Q: The target is a RiboL-PSP-HEPN domain-containing protein from Rhodobacterales, with this sequence: MSLIWLLWPSDLSFIDNPEAWAALVGAFVVWHFTEFKLSEELGSSQVSQNDVRVARELVELHAGQLRGLLKDADLWALINSDRYTEVHSLLNRWKRGTFMFHNKTLNTDLNAFMKQLDALSSKISQDTVPEMVGGQWRTGYKPVSIVSQQEYHRLMSESKSANAIAGNTWVLLDQIVEKIRTKIPEVWDQPVD

The starting binder is a nanobody, numbered sequentially along its chain: DVQLVESGGGVVQPGGSLRLSCVASGYNSDINLDGWYRQAPGKEREKVAHINRKGRTNYADSAKGRFTISRDESKNTVYLQMNSLRPEDTAAYYCRAFDWGIFTEYWGQGTLVTVSS

Predicted complex (target, then binder):
Amino acid sequence: MSLIWLLWPSDLSFIDNPEAWAALVGAFVVWHFTEFKLSEELGSSQVSQNDVRVARELVELHAGQLRGLLKDADLWALINSDRYTEVHSLLNRWKRGTFMFHNKTLNTDLNAFMKQLDALSSKISQDTVPEMVGGQWRTGYKPVSIVSQQEYHRLMSESKSANAIAGNTWVLLDQIVEKIRTKIPEVWDQPVD
Amino acid sequence: DVQLVESGGGVVQPGGSLRLSCVASGYNSDINLDGWYRQAPGKEREKVAHINRKGRTNYADSAKGRFTISRDESKNTVYLQMNSLRPEDTAAYYCRAFDWGIFTEYWGQGTLVTVSS
């Protein structure tokens, strides 16, 4: 709905008045710019059904499997690498564009989180070699054989770097979950199936 | 599909040396040629040596100081240099690749190493 018709003269005598034309052009320019900014802001604040599904998945990961990997685990230790399988699956969906928010502000935060998760996953896959232990895949930085004291300290330093990336990644996920609590509170409602 | 072909096995006297090679085809960015394993008759397959993507190595205690794992990325090839061979090193030797995309391993067909006088 445009307010330009409120500025429209009741007859055609305005055609001959340059100041009237300047005022109409000025009002139209202001109106158009204002509507463009409002439309942009409304698009960035809206939440779709896709956004509810993505938010629910993130809240579940935050409470469960990603908490175990990003917050609770010490990557020095040999950790069950089933946790990394879920990370790889999530990263593949994100890279294909099938794991994203339609809400632009949430998606900006998601992309920052996913980039850090990708960095962590890449570092672990470059630095470690998975082994089958007790019927489960495990991987970690701690050496399984005797190494020099210098090499041991170097491996410890690399694991501390990996733990720092994990901690930073957790902070980003935690911040997204807090935004979801405000913007999409229905994630915590009982779903209608 | 990933295929691994080992070569370089044979019969050697105690104290001798052999160099094993493993060439990969179908190799992609998620897959790492990262190890050598062996299986003696009647025994379980065991790790001999690993090499990570940055070239860092580790060895089973039985191999340390005698065996050397290396990799040539340009040839998609991993090597095992075996020195000071002993009769207890007699086994089928397998190279391993690990696929980080689907968390599974690939094995070659193996190459037989026999250490006897």
């Amino acid at each position: 709905m445009s307010l330009i018709w409120l500025l429209w003269p009741s007859d055609l005598s305005f055609i001959d008045n340059p100041e009237a034309w300047a005022a109409l052009v000025g009002a139209f320019v202001v109106w158009h710019f204002t509507e463009f900014k409002l439309s942009e802001e409304l698009g960035s604040s809206q939440v779709s059904q896709n956004d509810v599904r993505v938010a629910r998945e993130l809240v579940e990961l935050h409470a469960g499997q990603l908490r175990g990997l990003l917050k609770d685990a010490d990557l020095w230790a040999l950790i069950n690498s089933d946790r990394y399988t879920e990370v790889h699956s999530l990263l593949n969906r994100w890279k294909r564009g099938t794991f994203m928010f339609h809400n632009k502000t949430l998606n900006t935060d998601l992309n920052a989180f996913m980039k850090q998760l990708d960095a962590l996953s890449s570092k672990i896959s470059q630095d470690t070699v998975p082994e089958m232990v007790g019927g489960q895949w495990r991987t970690g930085y701690k050496p399984v054989s005797i190494v020099s004291q210098q090499e041991y300290h170097r491996l410890m330093s690399e694991s501390k770097s990996a733990n720092a990336i994990a901690g930073n990644t957790w902070v980003l996920l935690d911040q997204i979950v807090e935004k979801i609590r405000t913007k999409i509170p229905e994630v915590w409602d009982q779903p209608v199936d | 599909d990933v295929q691994l072909v080992e070569s370089g096995g044979g019969v050697v006297q105690p104290g001798g040396s052999l160099r094993l090679s493993c060439v990969a085809s179908g190799y992609n960015s998620d897959i790492n040629l990262d190890g050598w394993y062996r299986q003696a008759p009647g025994k379980e397959r065991e790790k001999v040596a690993h090499i990570n993507r940055k070239g860092r190595t580790n060895y089973a205690d039985s191999a340390k100081g005698r065996f050397t794992i290396s990799r040539d990325e340009s040839k998609n090839t991993v090597y095992l240099q075996m020195n000071s061979l002993r009769p207890e090193d007699t086994a089928a030797y397998y190279c391993r690749a690990f696929d980080w995309g689907i968390f599974t391993e690939y094995w070659g067909q193996g190459t037989l190493v026999t250490v006897s006088s």

All structures and binding outcomes here are computational estimates, and none has been measured.

The first round is D34R in the binder's CDR1, where the aspartate rests against target V129. What happens?

A: It comes out behind in the prediction, so the starting sequence remains the working design. R34 finds no stable partner and the binder shifts, gaining contacts with target Q126 and Y84 but losing those with E131 and a hydrogen bond to the D127 backbone. Arginine is probably too long for the space beside V129.

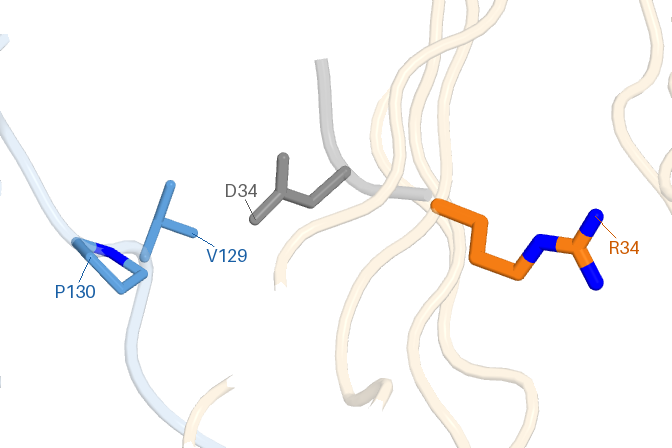
D34R near target V129 and P130, with the old side chain gray, the new one orange and target residues blue. Throughout, dashed lines are the polar contacts of just the one model drawn; a bond that most other predictions lack is treated as absent in the text.

Q: What about F98I in CDR3? That phenylalanine lies against target P130 and W137.

A: This is expected to be a far weaker binder, and F98 stays. Isoleucine still reaches both residues, so the difference probably lies in the fit. A flat aromatic ring can cover proline and tryptophan rings in a way that a branched side chain cannot.

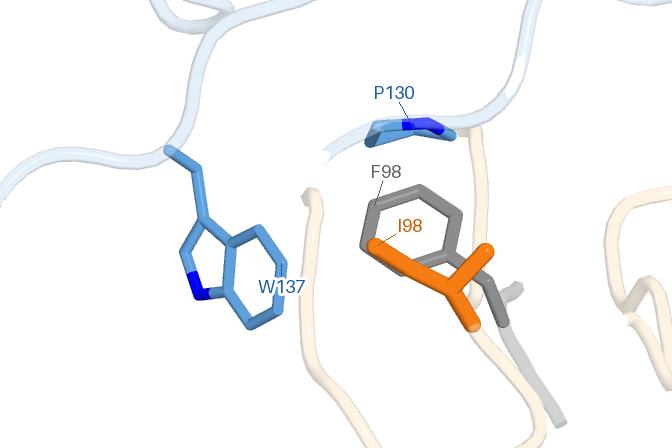
F98I beside target P130 and W137.

Q: Binder N58, in CDR2, only grazes target S145. How does N58H fare?

A: The prediction is about level, and the substitution is not kept. Histidine forms a hydrogen bond with S145, while binder H50 loses contact with target E131, so gain and loss may cancel.

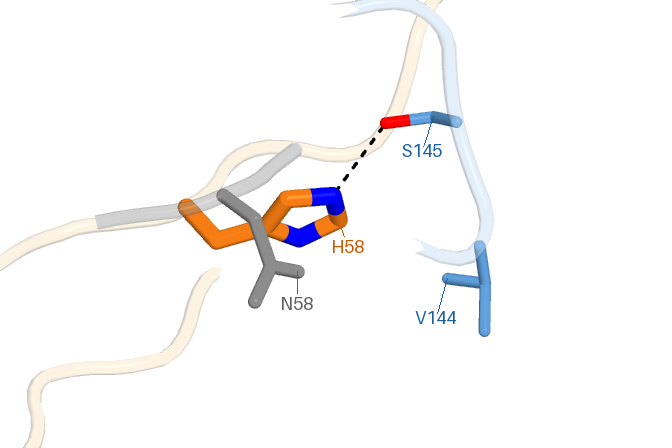
N58H with target V144 and S145.

Q: Suppose F98I is paired with F103M. Binder F98 meets target P130 and W137, while F103, also in CDR3, sits against helix residues S81, Y84 and T85.

A: The pair falls far behind in the prediction and is dropped. I98 retains only W137, and M103 touches S81 and P130. F98I already produces a large setback alone, so the methionine's effect is unclear.

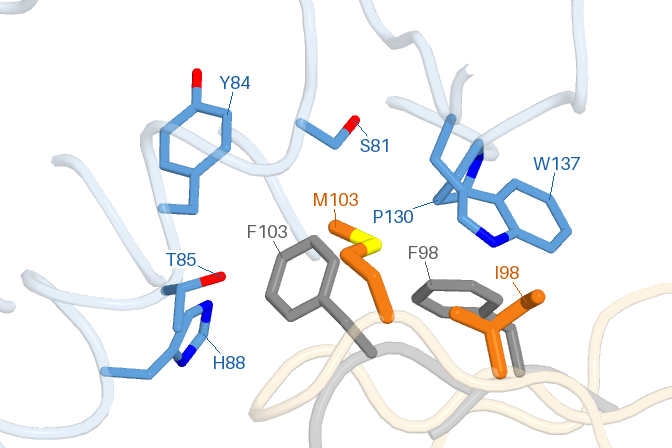
F98I and F103M among target S81, Y84, T85, H88, P130 and W137.

Q: And N52F with F98L? In CDR2, N52 touches target D127 and hydrogen-bonds to its backbone, while F98 again starts against P130 and W137.

A: A much weaker binder is expected, so neither is adopted. No reliable bound arrangement emerges, leaving no new contacts to describe. Phenylalanine cannot supply the asparagine's hydrogen bond and leucine lacks an aromatic ring, so either could be responsible.

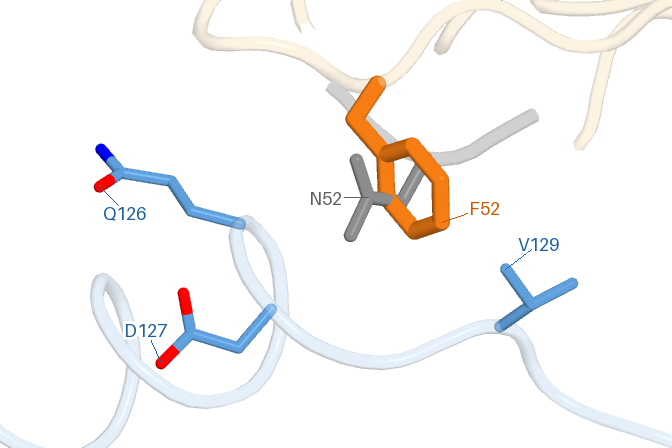
N52F near target Q126, D127 and V129.

Q: What does N52D do by itself, at that same contact with the target's D127 backbone?

A: It lands far behind in the prediction, and N52 is retained. Again the binder cannot be placed with confidence. Aspartate is about the size of asparagine, but it lacks the hydrogen-bond donor and brings a negative charge near D127, which suggests that the amide matters here.

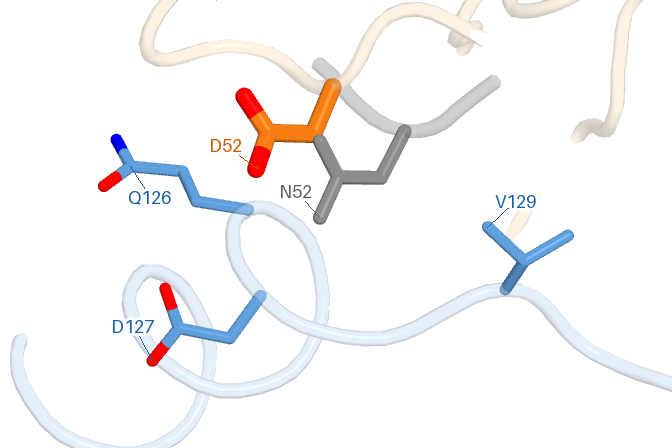
N52D near target Q126, D127 and V129.

Q: Binder K54 in CDR2 forms a salt bridge with target D127, close to the similarly charged K123. What comes of K54R?

A: Predicted binding is essentially unchanged, and lysine stays. Arginine keeps the salt bridge, packs against Q126 and D127, and hydrogen-bonds to Q126. It remains near K123, however, and the unchanged charge pattern may matter more than the added contacts.

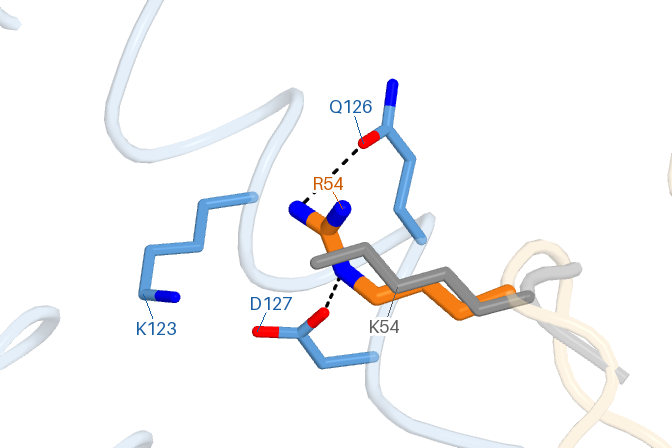
K54R with target K123, Q126 and D127.

Q: How about F98L alone, replacing the ring that meets target P130 and W137?

A: The prediction puts it far behind, so it is discarded. Leucine holds on to P130 but loses W137. Since isoleucine can touch both and still fares badly, hydrophobic character alone seems insufficient, and the ring's shape is the likelier requirement.

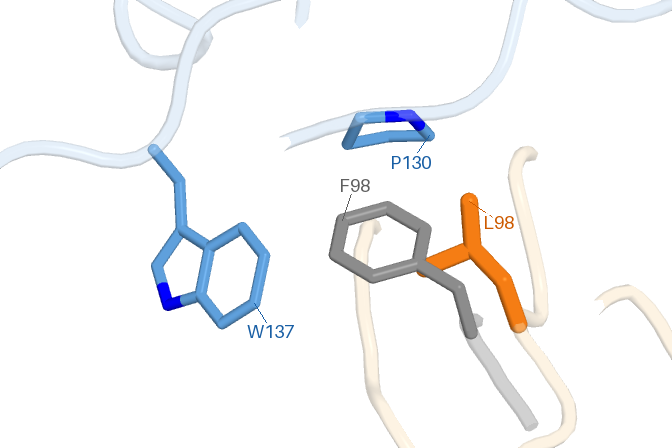
F98L beside target P130 and W137.

Q: In CDR2, R56 makes salt bridges with target E151 and E158 and lies against R154 on the same helix. What does R56Y do?

A: It comes out ahead in the prediction and joins the working design. Tyrosine gives up the salt bridges but still rests on R154. Plausibly it removes the repulsion between neighbouring arginines and offers a ring suited to a positive side chain, which outweighs the lost charge pairs.

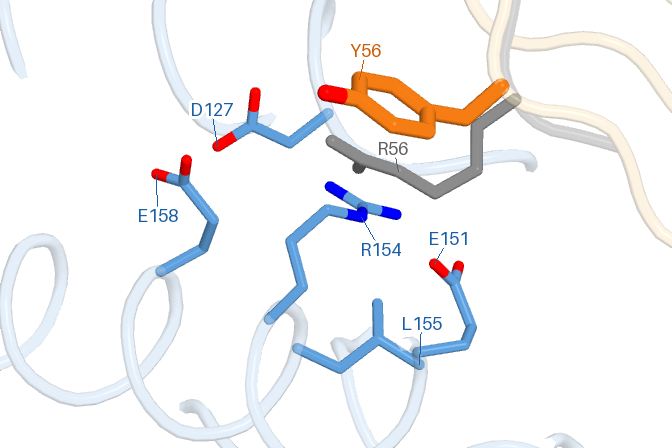
R56Y among target D127, E151, R154, L155 and E158.

Q: With Y56 in place, what about D99N? This CDR3 aspartate has no consistent contact with the target.

A: The prediction hardly moves, and D99 remains. Asparagine finds no lasting partner either, so the charge here seems to matter little in this design.

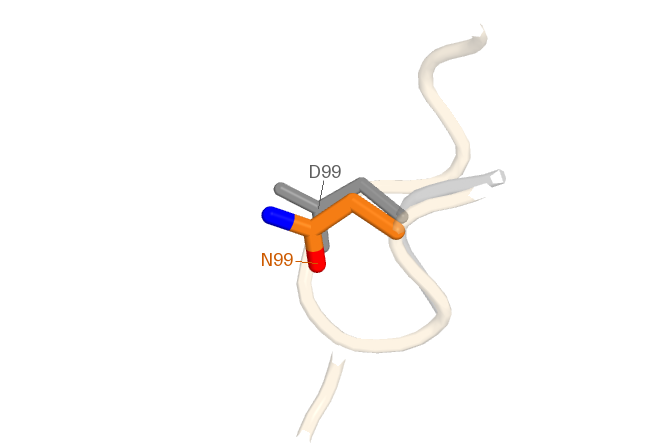
D99N, with no target residue close enough to be drawn.

Q: Nearby, binder G101 just brushes target H88. How does G101E turn out?

A: It is roughly even with the working design in the prediction and is not carried forward. Glutamate hydrogen-bonds to target N92, but a bond that competes with water may bring little net gain.

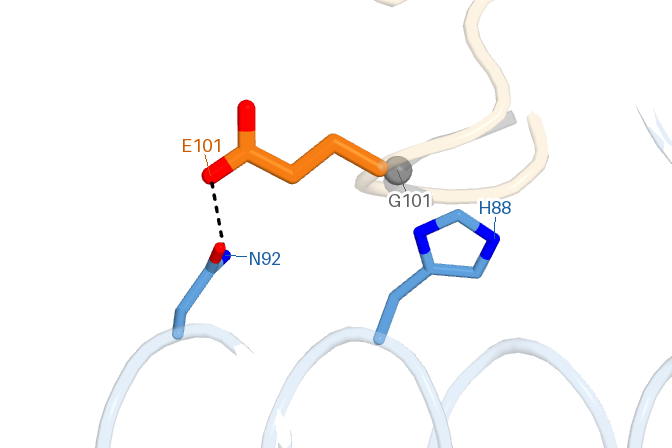
G101E with target H88 and N92.

Q: In the working design, binder F103 leans on target S81 and Y84. What happens with F103T?

A: This is expected to be a stronger binder, and T103 is kept alongside Y56. Threonine touches target S81 and W137 and hydrogen-bonds to D82 and T85, while the backbone of binder W100 also gains a bond to T85. A small hydroxyl-bearing side chain seems to suit this partly polar helix face better than a bulky ring.

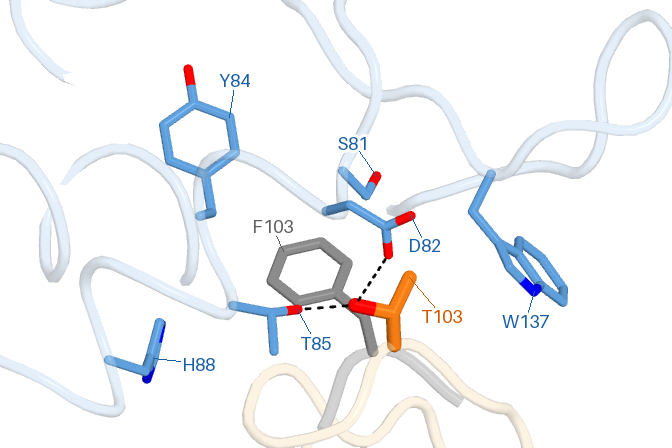
F103T among target S81, D82, Y84, T85, H88 and W137.

Q: Its CDR3 neighbour I102 makes only glancing contact with target T85. What about I102G?

A: The variant comes out behind in the prediction and is set aside. Glycine grazes T85 too, so the contacts do not explain the result. Extra loop flexibility is one possible cost.

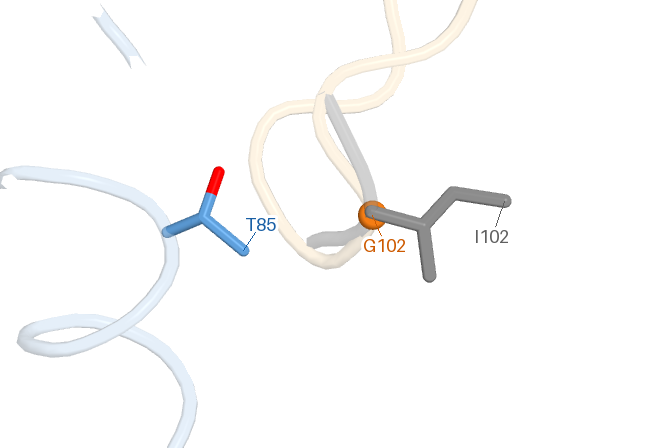
I102G beside target T85.

Q: How does F98I fare now that Y56 and T103 are present? The phenylalanine still sits against target P130 and W137.

A: Once more a far weaker binder is expected, and F98 stays. This time no dependable placement on the target appears. The gains elsewhere apparently cannot make up for the ring.

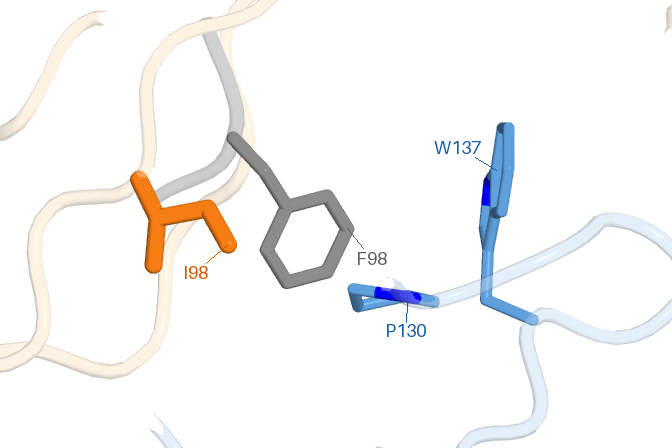
F98I with target P130 and W137.

Q: What if R96V and I102G come together in CDR3? R96 hydrogen-bonds to the backbone of target P130, and I102 lightly touches T85.

A: Together they come out ahead in the prediction, and both enter the working design. V96 has no stable target contact, while G102 skims S81, P130, W137 and T139. Binder N32 gains a hydrogen bond to target S125, binder Y37 meets W137, and binder H50 trades packing for a hydrogen bond with E131. Binder D30 loses its bond to H88, and K54 its packing against D127.

Since I102G alone is a setback, adding R96V makes the difference, perhaps by giving a flexible loop room to settle differently. R96V is never tried alone, so whether the glycine contributes is unknown.

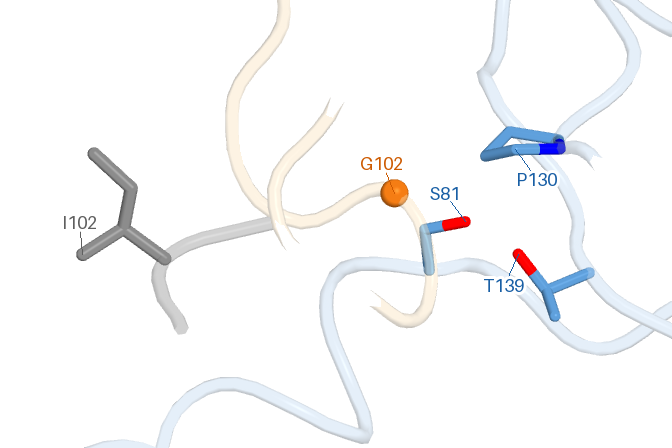
I102G near target S81, P130 and T139, with the old binder laid onto the new pose.

Q: Which design is best overall?

A: The one carrying R56Y, R96V, I102G and F103T, which comes out far ahead of the start in the prediction: DVQLVESGGGVVQPGGSLRLSCVASGYNSDINLDGWYRQAPGKEREKVAHINRKGYTNYADSAKGRFTISRDESKNTVYLQMNSLRPEDTAAYYCVAFDWGGTTEYWGQGTLVTVSS

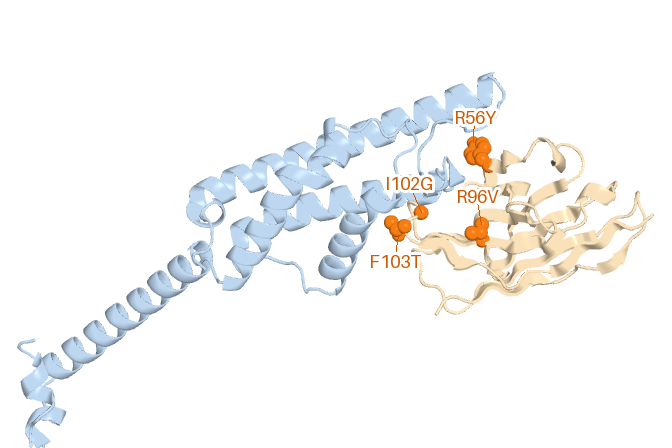
The whole final complex, with the target pale blue, the binder pale orange and side chains that differ from the start as orange spheres.

Q: What does this target want from a binder?

A: The predictions favor an aromatic centre in CDR3. Binder F98 covers target P130 and W137, with binder Y37, E105 and W107 also gathered around W137. Binder W100, though never varied, lies against target Y84, V87, H88, S121, I124 and S125.

In CDR2, they favor a neutral hydrogen-bond donor at 52 for the target's D127 backbone and tyrosine at 56 against target R154, while either lysine or arginine serves at 54. They also favor a small polar residue at binder position 103, which ends up against target Y84 and hydrogen-bonded to H88, and valine at 96 combined with glycine at 102.

They disfavor isoleucine or leucine at binder position 98, aspartate at 52, arginine at 34, and glycine at 102 while R96 remains. Extra hydrogen bonds from positions 54, 58 or 101 bring no clear predicted benefit.